# Minibinder variants against bacterial 3-dehydroquinate dehydratase

Target, 3-dehydroquinate dehydratase: MKFQQTVLVLNGPNLNKLGTREPDVYGNSTLAEINAELASMGEKNKVHVECFQSNHEGEIIDKIHSYSDNADLIGVIINAGALTHTSIAIKDALLIFKEVPIIEVHLSNIYKREKERHFSYISNLATAVICGLNFHGYIYALQYLIQVENGFKES

Starting minibinder: GSKLSLKDVKKLLKIYMEEGEGNQIPLDNKNKYQPTDEDKEKAYSSDKKLYKKHPELFEKVGITKEMIESKDVVVVIFKDKKLN

Co-folded model of the target and the binder:
């Protein structure tokens, strides 16, 4: 109500453990700290940032469905974790967002990992794929969505 | 470790948007798809170019020369031409 625009940020399995595992690889920022920064950045731009993390595929799908036909939704940022490479179900859920840009984020470069991680069900729907910027990828994605919708060029 | 700094990340975004033409791949059709090998190679080359121009900023946000050279980073943006 107070904000007329919303960005949904989805994080899949194991992402709730960021900042406590392998800080040299993923940095030392926790998911909670990143979500707080995203929310603050959104507030300054009159955008509500809804952050949701689950280890459970169905809960991610249910969250996506809760935004069905939501006129305030202007973008989705998703790091589906391993479900990126395995979940047709999340891909199918995301198809409800026909006019909403989806930004796919990965903390590391998935194309240098195991062969199983080279394919992404999300990339077929995504406006952009950002790999290897650690937590900065989320900030980049949000700034991009805010600029596209509220436009330093037009709006 | 590097620190998360909103100011530095916004500056990095500006550099990618203004100088990273190789990171920005025009949509060939309305149904977006996987980055191709060519898309990724253009993005890697652009990442190297941007690092060479702004090494202190990249290092400050935790993106090292080794990461760029080893292709540990890739940024691919499939831009809608209507937004340009």
């Amino acid at each position: 109500m107070k904000f007329q625009q919303t960005v949904l940020v989805l994080n899949g399995p194991n992402l709730n453990k960021l900042g406590t595992r392998e800080p040299d690889v993923y940095g030392n920022s926790t998911l909670a700290e990143i979500n707080a920064e995203l929310a603050s950045m959104g507030e300054k731009n009159k955008v509500h940032v809804e952050c949701f993390q689950s280890n459970h595929e169905g809960e991610i799908i249910d969250k996506i469905h809760s935004y069905s036909d939501n006129a305030d939704l202007i973008g989705v940022i998703i790091n589906a974790g391993a479900l990126t490479h395995t979940s047709i179900a999340i891909k199918d859920a995301l198809l409800i967002f026909k006019e909403v840009p989806i930004i796919e984020v990965h903390l590391s470069n998935i194309y240098k990992r195991e062969k199983e991680r080279h394919f992404s069900y999300i990339s077929n729907l995504a406006t952009a794929v950002i790999c290897g910027l650690n937590f900065h990828g989320y900030i980049y994605a949000l700034q991009y969505l805010i600029q596209v919708e509220n436009g330093f060029k037009e709006s | 470790g590097s620190k998360l700094s909103l100011k530095d990340v916004k500056k990095l975004l500006k550099i990618y948007m203004e100088e990273g033409e190789g990171n920005q791949i025009p949509l060939d059709n309305k149904n977006k798809y996987q980055p191709t090998d060519e898309d990724k190679e253009k993005a890697y080359s652009s990442d190297k170019k941007l690092y060479k121009k702004h090494p202190e900023l990249f290092e400050k946000v935790g993106i090292t020369k080794e990461m760029i050279e080893s292709k540990d980073v890739v940024v691919v943006i499939f831009k809608d031409k209507k937004l340009n």

All structures were computer models, and every effect on binding was predicted from them rather than measured.

## The paired strand and the first helix

V76F gave a large predicted gain over the starting design. The binder's Val76, on its second strand, had paired with the target's Val129 through a backbone hydrogen bond. Phe76 kept that bond and laid its ring against the target's Tyr111 and Val129, probably covering hydrophobic surface that valine was too short to reach. Elsewhere, the binder's Leu4 gained contact with the target's Ile139, and the binder's Pro35 with Tyr111. This mutant became the incumbent, the design on which further mutations were made.

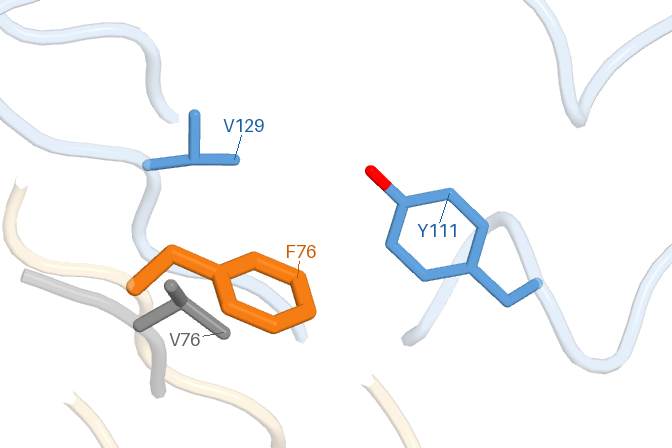
V76F beside the target's Tyr111 and Val129, with the old side chain in gray, the new one in orange and target residues in blue. The close-ups each come from a single predicted structure, whose polar contacts are dashed; the discussion ignores those that don't recur across predictions.

L6Q improved predicted binding and was carried forward. In the binder's first helix, Leu6 had rested against the target's Met41, whereas Gln6 formed a hydrogen bond with Asn45, a turn farther along the same target helix. An amide may suit this partly polar spot better than a hydrocarbon does. The gain came even though the binder's Pro35 lost its contact with the target's Tyr111.

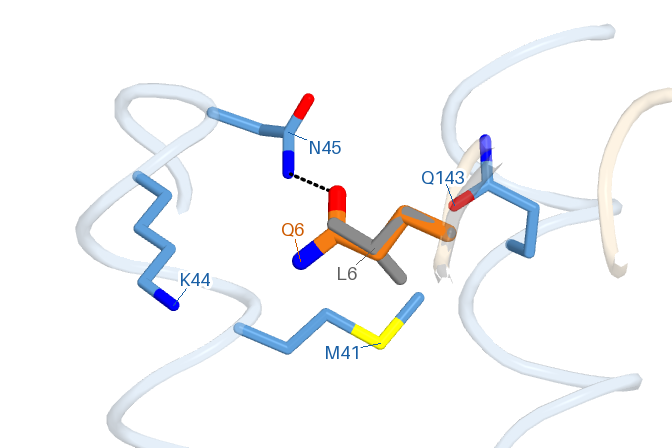
L6Q with the target's Met41, Lys44, Asn45 and Gln143.

## The chain ends and the patch around the target's Leu133

L83S left predicted binding unchanged, and the incumbent stayed. Neither leucine nor serine made a lasting contact with the target from this position near the binder's C-terminus, so the switch to a small polar group apparently had little to disturb.

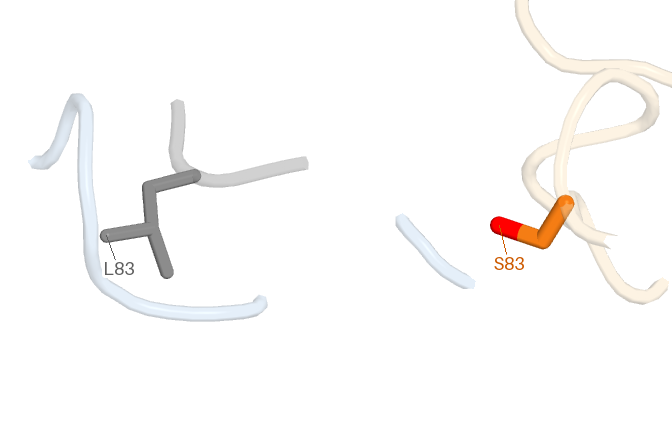
L83S, with the old binder laid onto the new pose and no target residue near enough to draw.

S2Y was neither superior nor inferior by the score and was not kept. The binder's Ser2 had only grazed the target's Glu37, while Tyr2 lay against the target's Ser29 and His136. At the other end of the binder, Leu83 picked up contacts with the target's Pro101 and Val148. Chain ends are often mobile, which may be why the added contact brought no benefit.

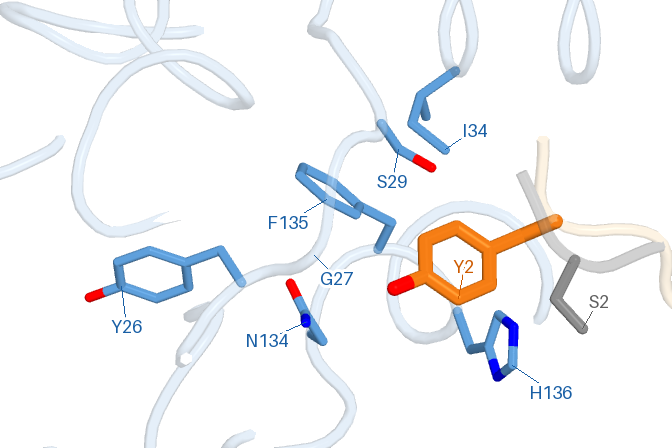
S2Y among target residues including Ser29, Ile34, Phe135 and His136.

L12V/I63W/V73F made no appreciable difference to predicted affinity and was set aside. In the binder's first helix, Val12 met the target's Tyr140 as leucine had. The binder's loop residues 63 and 73 both stayed on the target's Leu133, with Trp63 extending to Tyr140 and Phe73 to the target's Gly132.

The binder's Leu13, Pro35 and Leu83 also gained contacts, with the target's Tyr140, Tyr111 and Thr127 respectively. However, the binder's Val61 lost both its backbone hydrogen bond and its packing with Tyr140. These changes may have cancelled out, though the separate effects of the mutations were unknown.

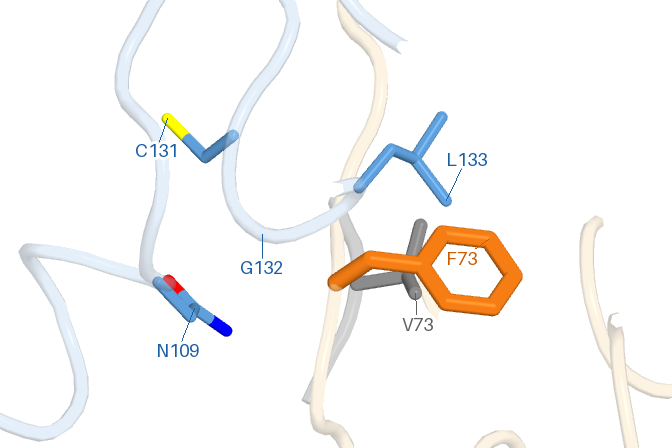
V73F with the target's Asn109, Cys131, Gly132 and Leu133.

With K3E, predicted binding held level, and the mutation was dropped. The binder's Lys3 had merely brushed the target's Glu37, and Glu3 had no regular partner. A hydrogen bond between the binder's Gln34 and the target's Asn124 also disappeared. Tolerance of the charge reversal suggested that any attraction between Lys3 and Glu37 had counted for little.

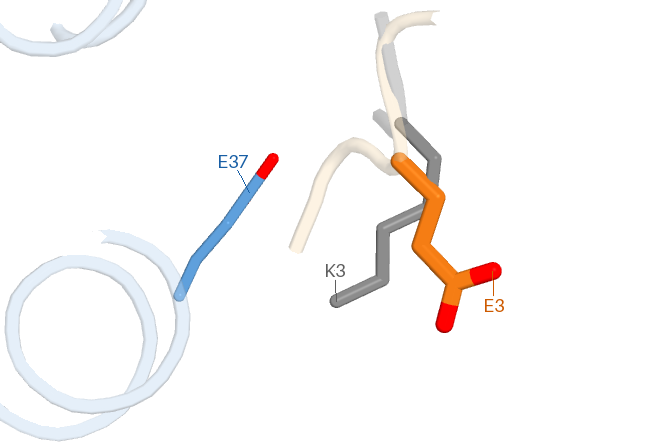
K3E near the target's Glu37.

## The first strand and the binder's loops

L27R produced a better predicted binder, which became the incumbent. Leu27, on the binder's first strand, had made no sustained contact with the target. Arg27 reached the backbone of the target's Ser123 and Ala126 and formed hydrogen bonds there. Arginine carries hydrogen-bond donors at the end of a long chain, well suited to exposed carbonyl oxygens, and this new link was the likely source of the gain.

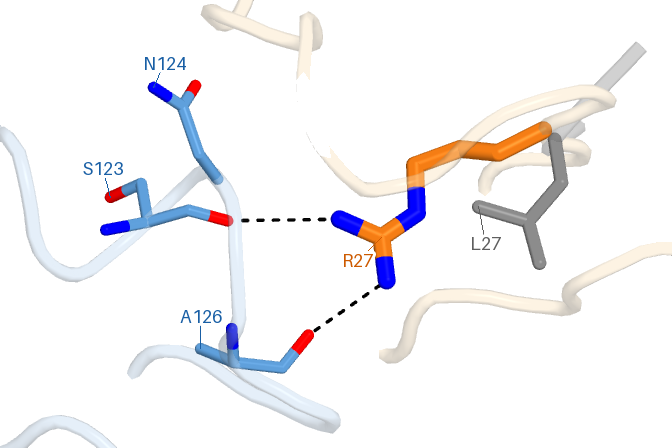
L27R with the target's Ser123, Asn124 and Ala126.

S70N had essentially no effect on predicted affinity, so the incumbent stood. Residue 70, in the binder's fourth helix, was hydrogen-bonded to the target's Lys112 through its own backbone both before and after. Swapping one small polar side chain for another presumably mattered little to a bond made by the main chain.

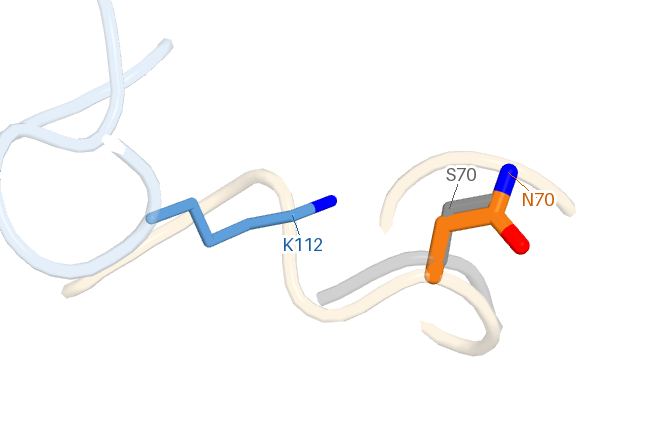
S70N next to the target's Lys112.

D72W reduced predicted binding and was rejected. Asp72, in the loop leading into the binder's second strand, had formed a salt bridge with the target's Lys112. Tryptophan, being uncharged, could not keep that bridge and instead leaned on the target's Gly132. In this background, the new contact seemingly did not make up for the lost charge pair.

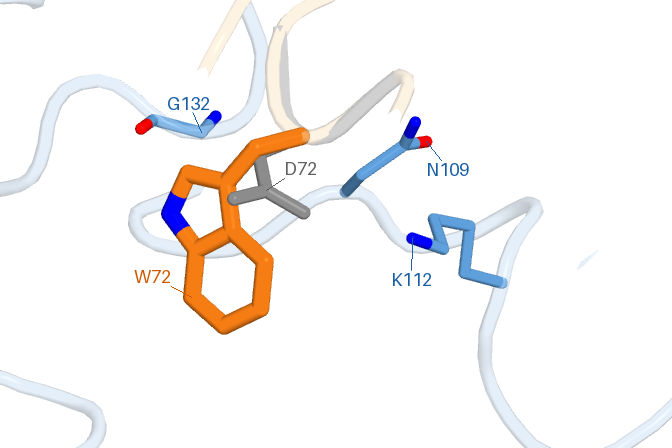
D72W with the target's Asn109, Lys112 and Gly132.

P35A brought neither a predicted gain nor a loss, and proline was retained. In this comparison, the binder's loop residue 35 only skimmed the target's Tyr111, whether it was proline or alanine. The rigid proline ring appeared to be dispensable here.

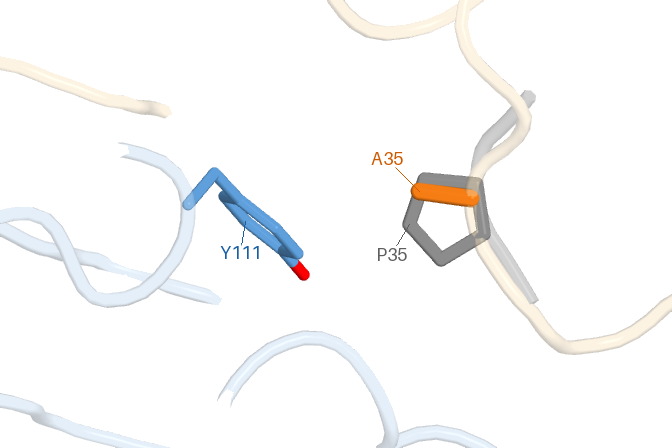
P35A near the target's Tyr111.

## The face along the target's helices

L4R/L12F/F76L was a poorer predicted binder than the incumbent and was discarded. Leu4, in the binder's N-terminal loop, had nestled against the target's His136, Ile139 and Tyr140. Arg4 still touched Ile139 and Tyr140, while forming a hydrogen bond to His136 and a salt bridge with the target's Glu37. The binder's Phe12 met Tyr140 as leucine had, and its Leu76 kept the backbone pairing and the contacts with the target's Tyr111 and Val129.

The contacts alone did not explain the loss. Given the large effect of V76F, removing that ring was a plausible cause, but none of these mutations was tested singly.

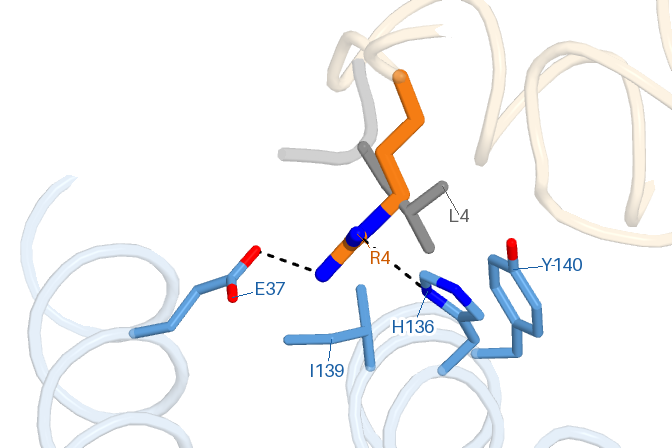
L4R with the target's Glu37, His136, Ile139 and Tyr140.

With L4F/Q6V/K40L, predicted affinity fell sharply, and the incumbent remained. The binder's Phe4 kept the target's His136 and Ile139 as neighbours and added Ile34, Glu37 and Phe135, but left Tyr140. In the incumbent's model, the binder's Gln6 was in only light contact with the target's Met41, Asn45 and Gln143, and Val6 settled against Met41. In the binder's second helix, Leu40 lay on the target's Tyr111 as lysine had.

The bulkier ring may have fitted poorly, or the polar groups at binder positions 6 and 40 may have been missed. The loss could not be assigned to any one mutation, but a wider spread of contacts clearly did not ensure a better prediction.

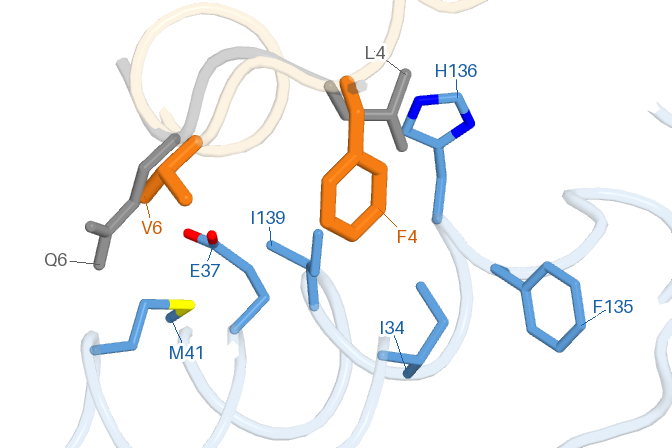
L4F and Q6V, with the old binder laid onto the new pose, beside the target's Ile34, Glu37, Met41, Phe135, His136 and Ile139.

L13V/N31E/S70N was superior by the score and became the incumbent. In the binder's first helix, Leu13 had touched the target's Gln143 and Tyr144, and the shorter, branched Val13 touched Gln147 as well. The binder's Val9 gained contact with the target's Ile139, and the binder's Ile77 with Tyr144. The binder's Glu31, in a loop, and Asn70 preserved their backbone hydrogen bonds to the target's Asn124 and Lys112 respectively, while the binder's Gln34 lost a hydrogen bond to Asn124.

A smaller residue at position 13 may have let the helix seat more closely. S70N had been neutral alone, which pointed toward the other mutations, but the effects of L13V and N31E were not separated.

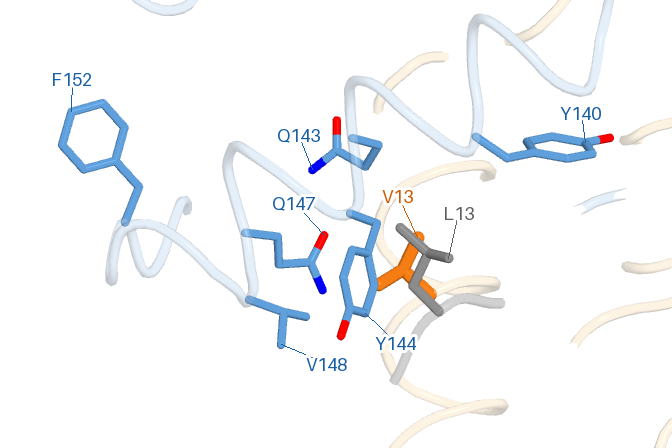
L13V among target residues including Gln143, Tyr144 and Gln147.

V13I left predicted binding where it was, and valine stayed. The binder's Ile13 met the same target residues, Gln143, Tyr144 and Gln147. Both side chains branch at the beta carbon, and the site seemed to accept the extra carbon without rewarding it.

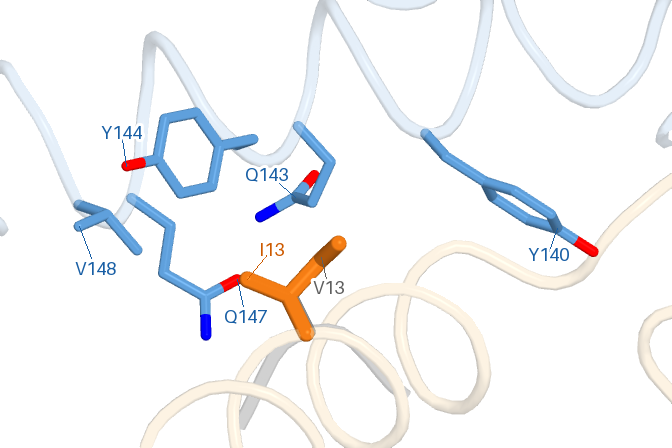
V13I with the target's Tyr140, Gln143, Tyr144, Gln147 and Val148.

## The loops facing the target's Lys112 and Asn124

D72W, made this time on the incumbent carrying L13V/N31E/S70N, was about equal by the score and was not adopted. The salt bridge to the target's Lys112 vanished again, and the binder's Trp72 made only glancing contact with the target's Asn109, Lys112, Cys131 and Gly132. The binder's Ile77 also parted from the target's Tyr144. The contacts did not show why a mutation that had been costly earlier was now tolerated; the value of the salt bridge may depend on the surrounding sequence.

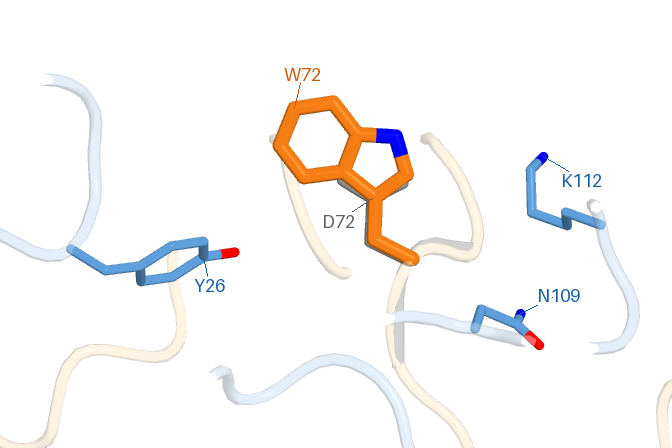
D72W with the target's Tyr26, Asn109 and Lys112.

Y33F did not shift predicted affinity and was left out. The binder's Tyr33 had been in faint contact with the target's Asn124, whereas Phe33 made a hydrogen bond to it through the binder's backbone. Meanwhile, the backbone of the binder's Glu31 switched from Asn124 to the target's Lys91, and the binder's Pro35 and Ile77 lost their contacts with the target's Tyr111 and Tyr144 respectively. The loop appeared able to trade partners without net cost, with no evident need for the tyrosine hydroxyl.

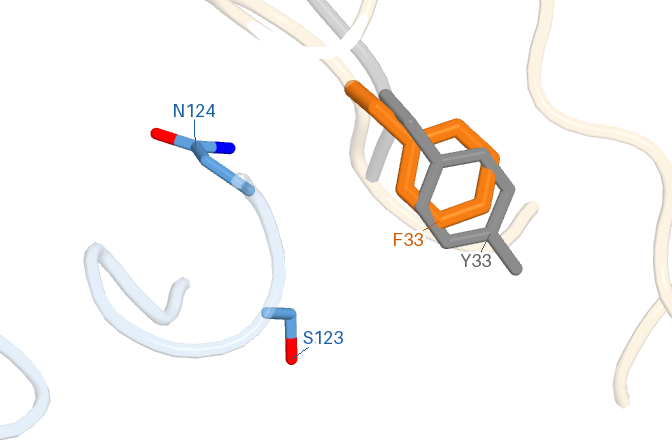
Y33F beside the target's Ser123 and Asn124.

## The whole interface

The best design of the series carried L6Q/L13V/L27R/N31E/S70N/V76F. It was a far better predicted binder than the start, and its interface was modelled with confidence.

Final sequence: GSKLSQKDVKKLVKIYMEEGEGNQIPRDNKEKYQPTDEDKEKAYSSDKKLYKKHPELFEKVGITKEMIENKDVVVFIFKDKKLN

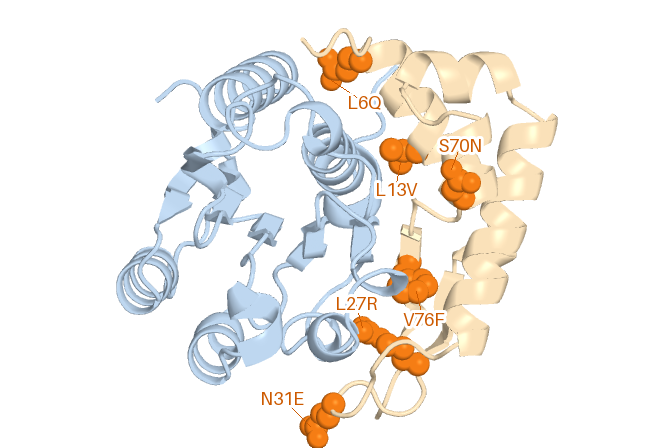
The final complex, with the target in pale blue, the binder in pale orange and side chains that differ from the start as orange spheres.

The predictions favored a binder strand running along the target's Thr127, Val129 and Cys131, held by backbone hydrogen bonds from the binder's Phe78, Phe76 and Val74. The clearest side-chain preference was for phenylalanine over valine at binder position 76, against the target's Tyr111 and Val129. The best design also covered the target helix from His136 to Val148 with the binder's nonpolar Leu4, Val9, Leu12, Val13 and Met17, and isoleucine served equally at position 13.

Around these patches, the predictions favored polar side chains with a partner in reach: arginine at binder position 27 for the backbone of the target's Ser123 and Ala126, and glutamine at binder position 6 near the target's Asn45. Aspartate at binder position 72, opposite the target's Lys112, was a safer choice than tryptophan, although its advantage appeared in only one background.

The predictions gave no reward for the mutations at binder positions 2, 3 and 83, or for the mutant with larger aromatics around the target's Leu133. They argued against the combinations that replaced the binder's Leu4 with a larger residue while also removing either the Phe76 ring or the polar groups of Gln6 and Lys40.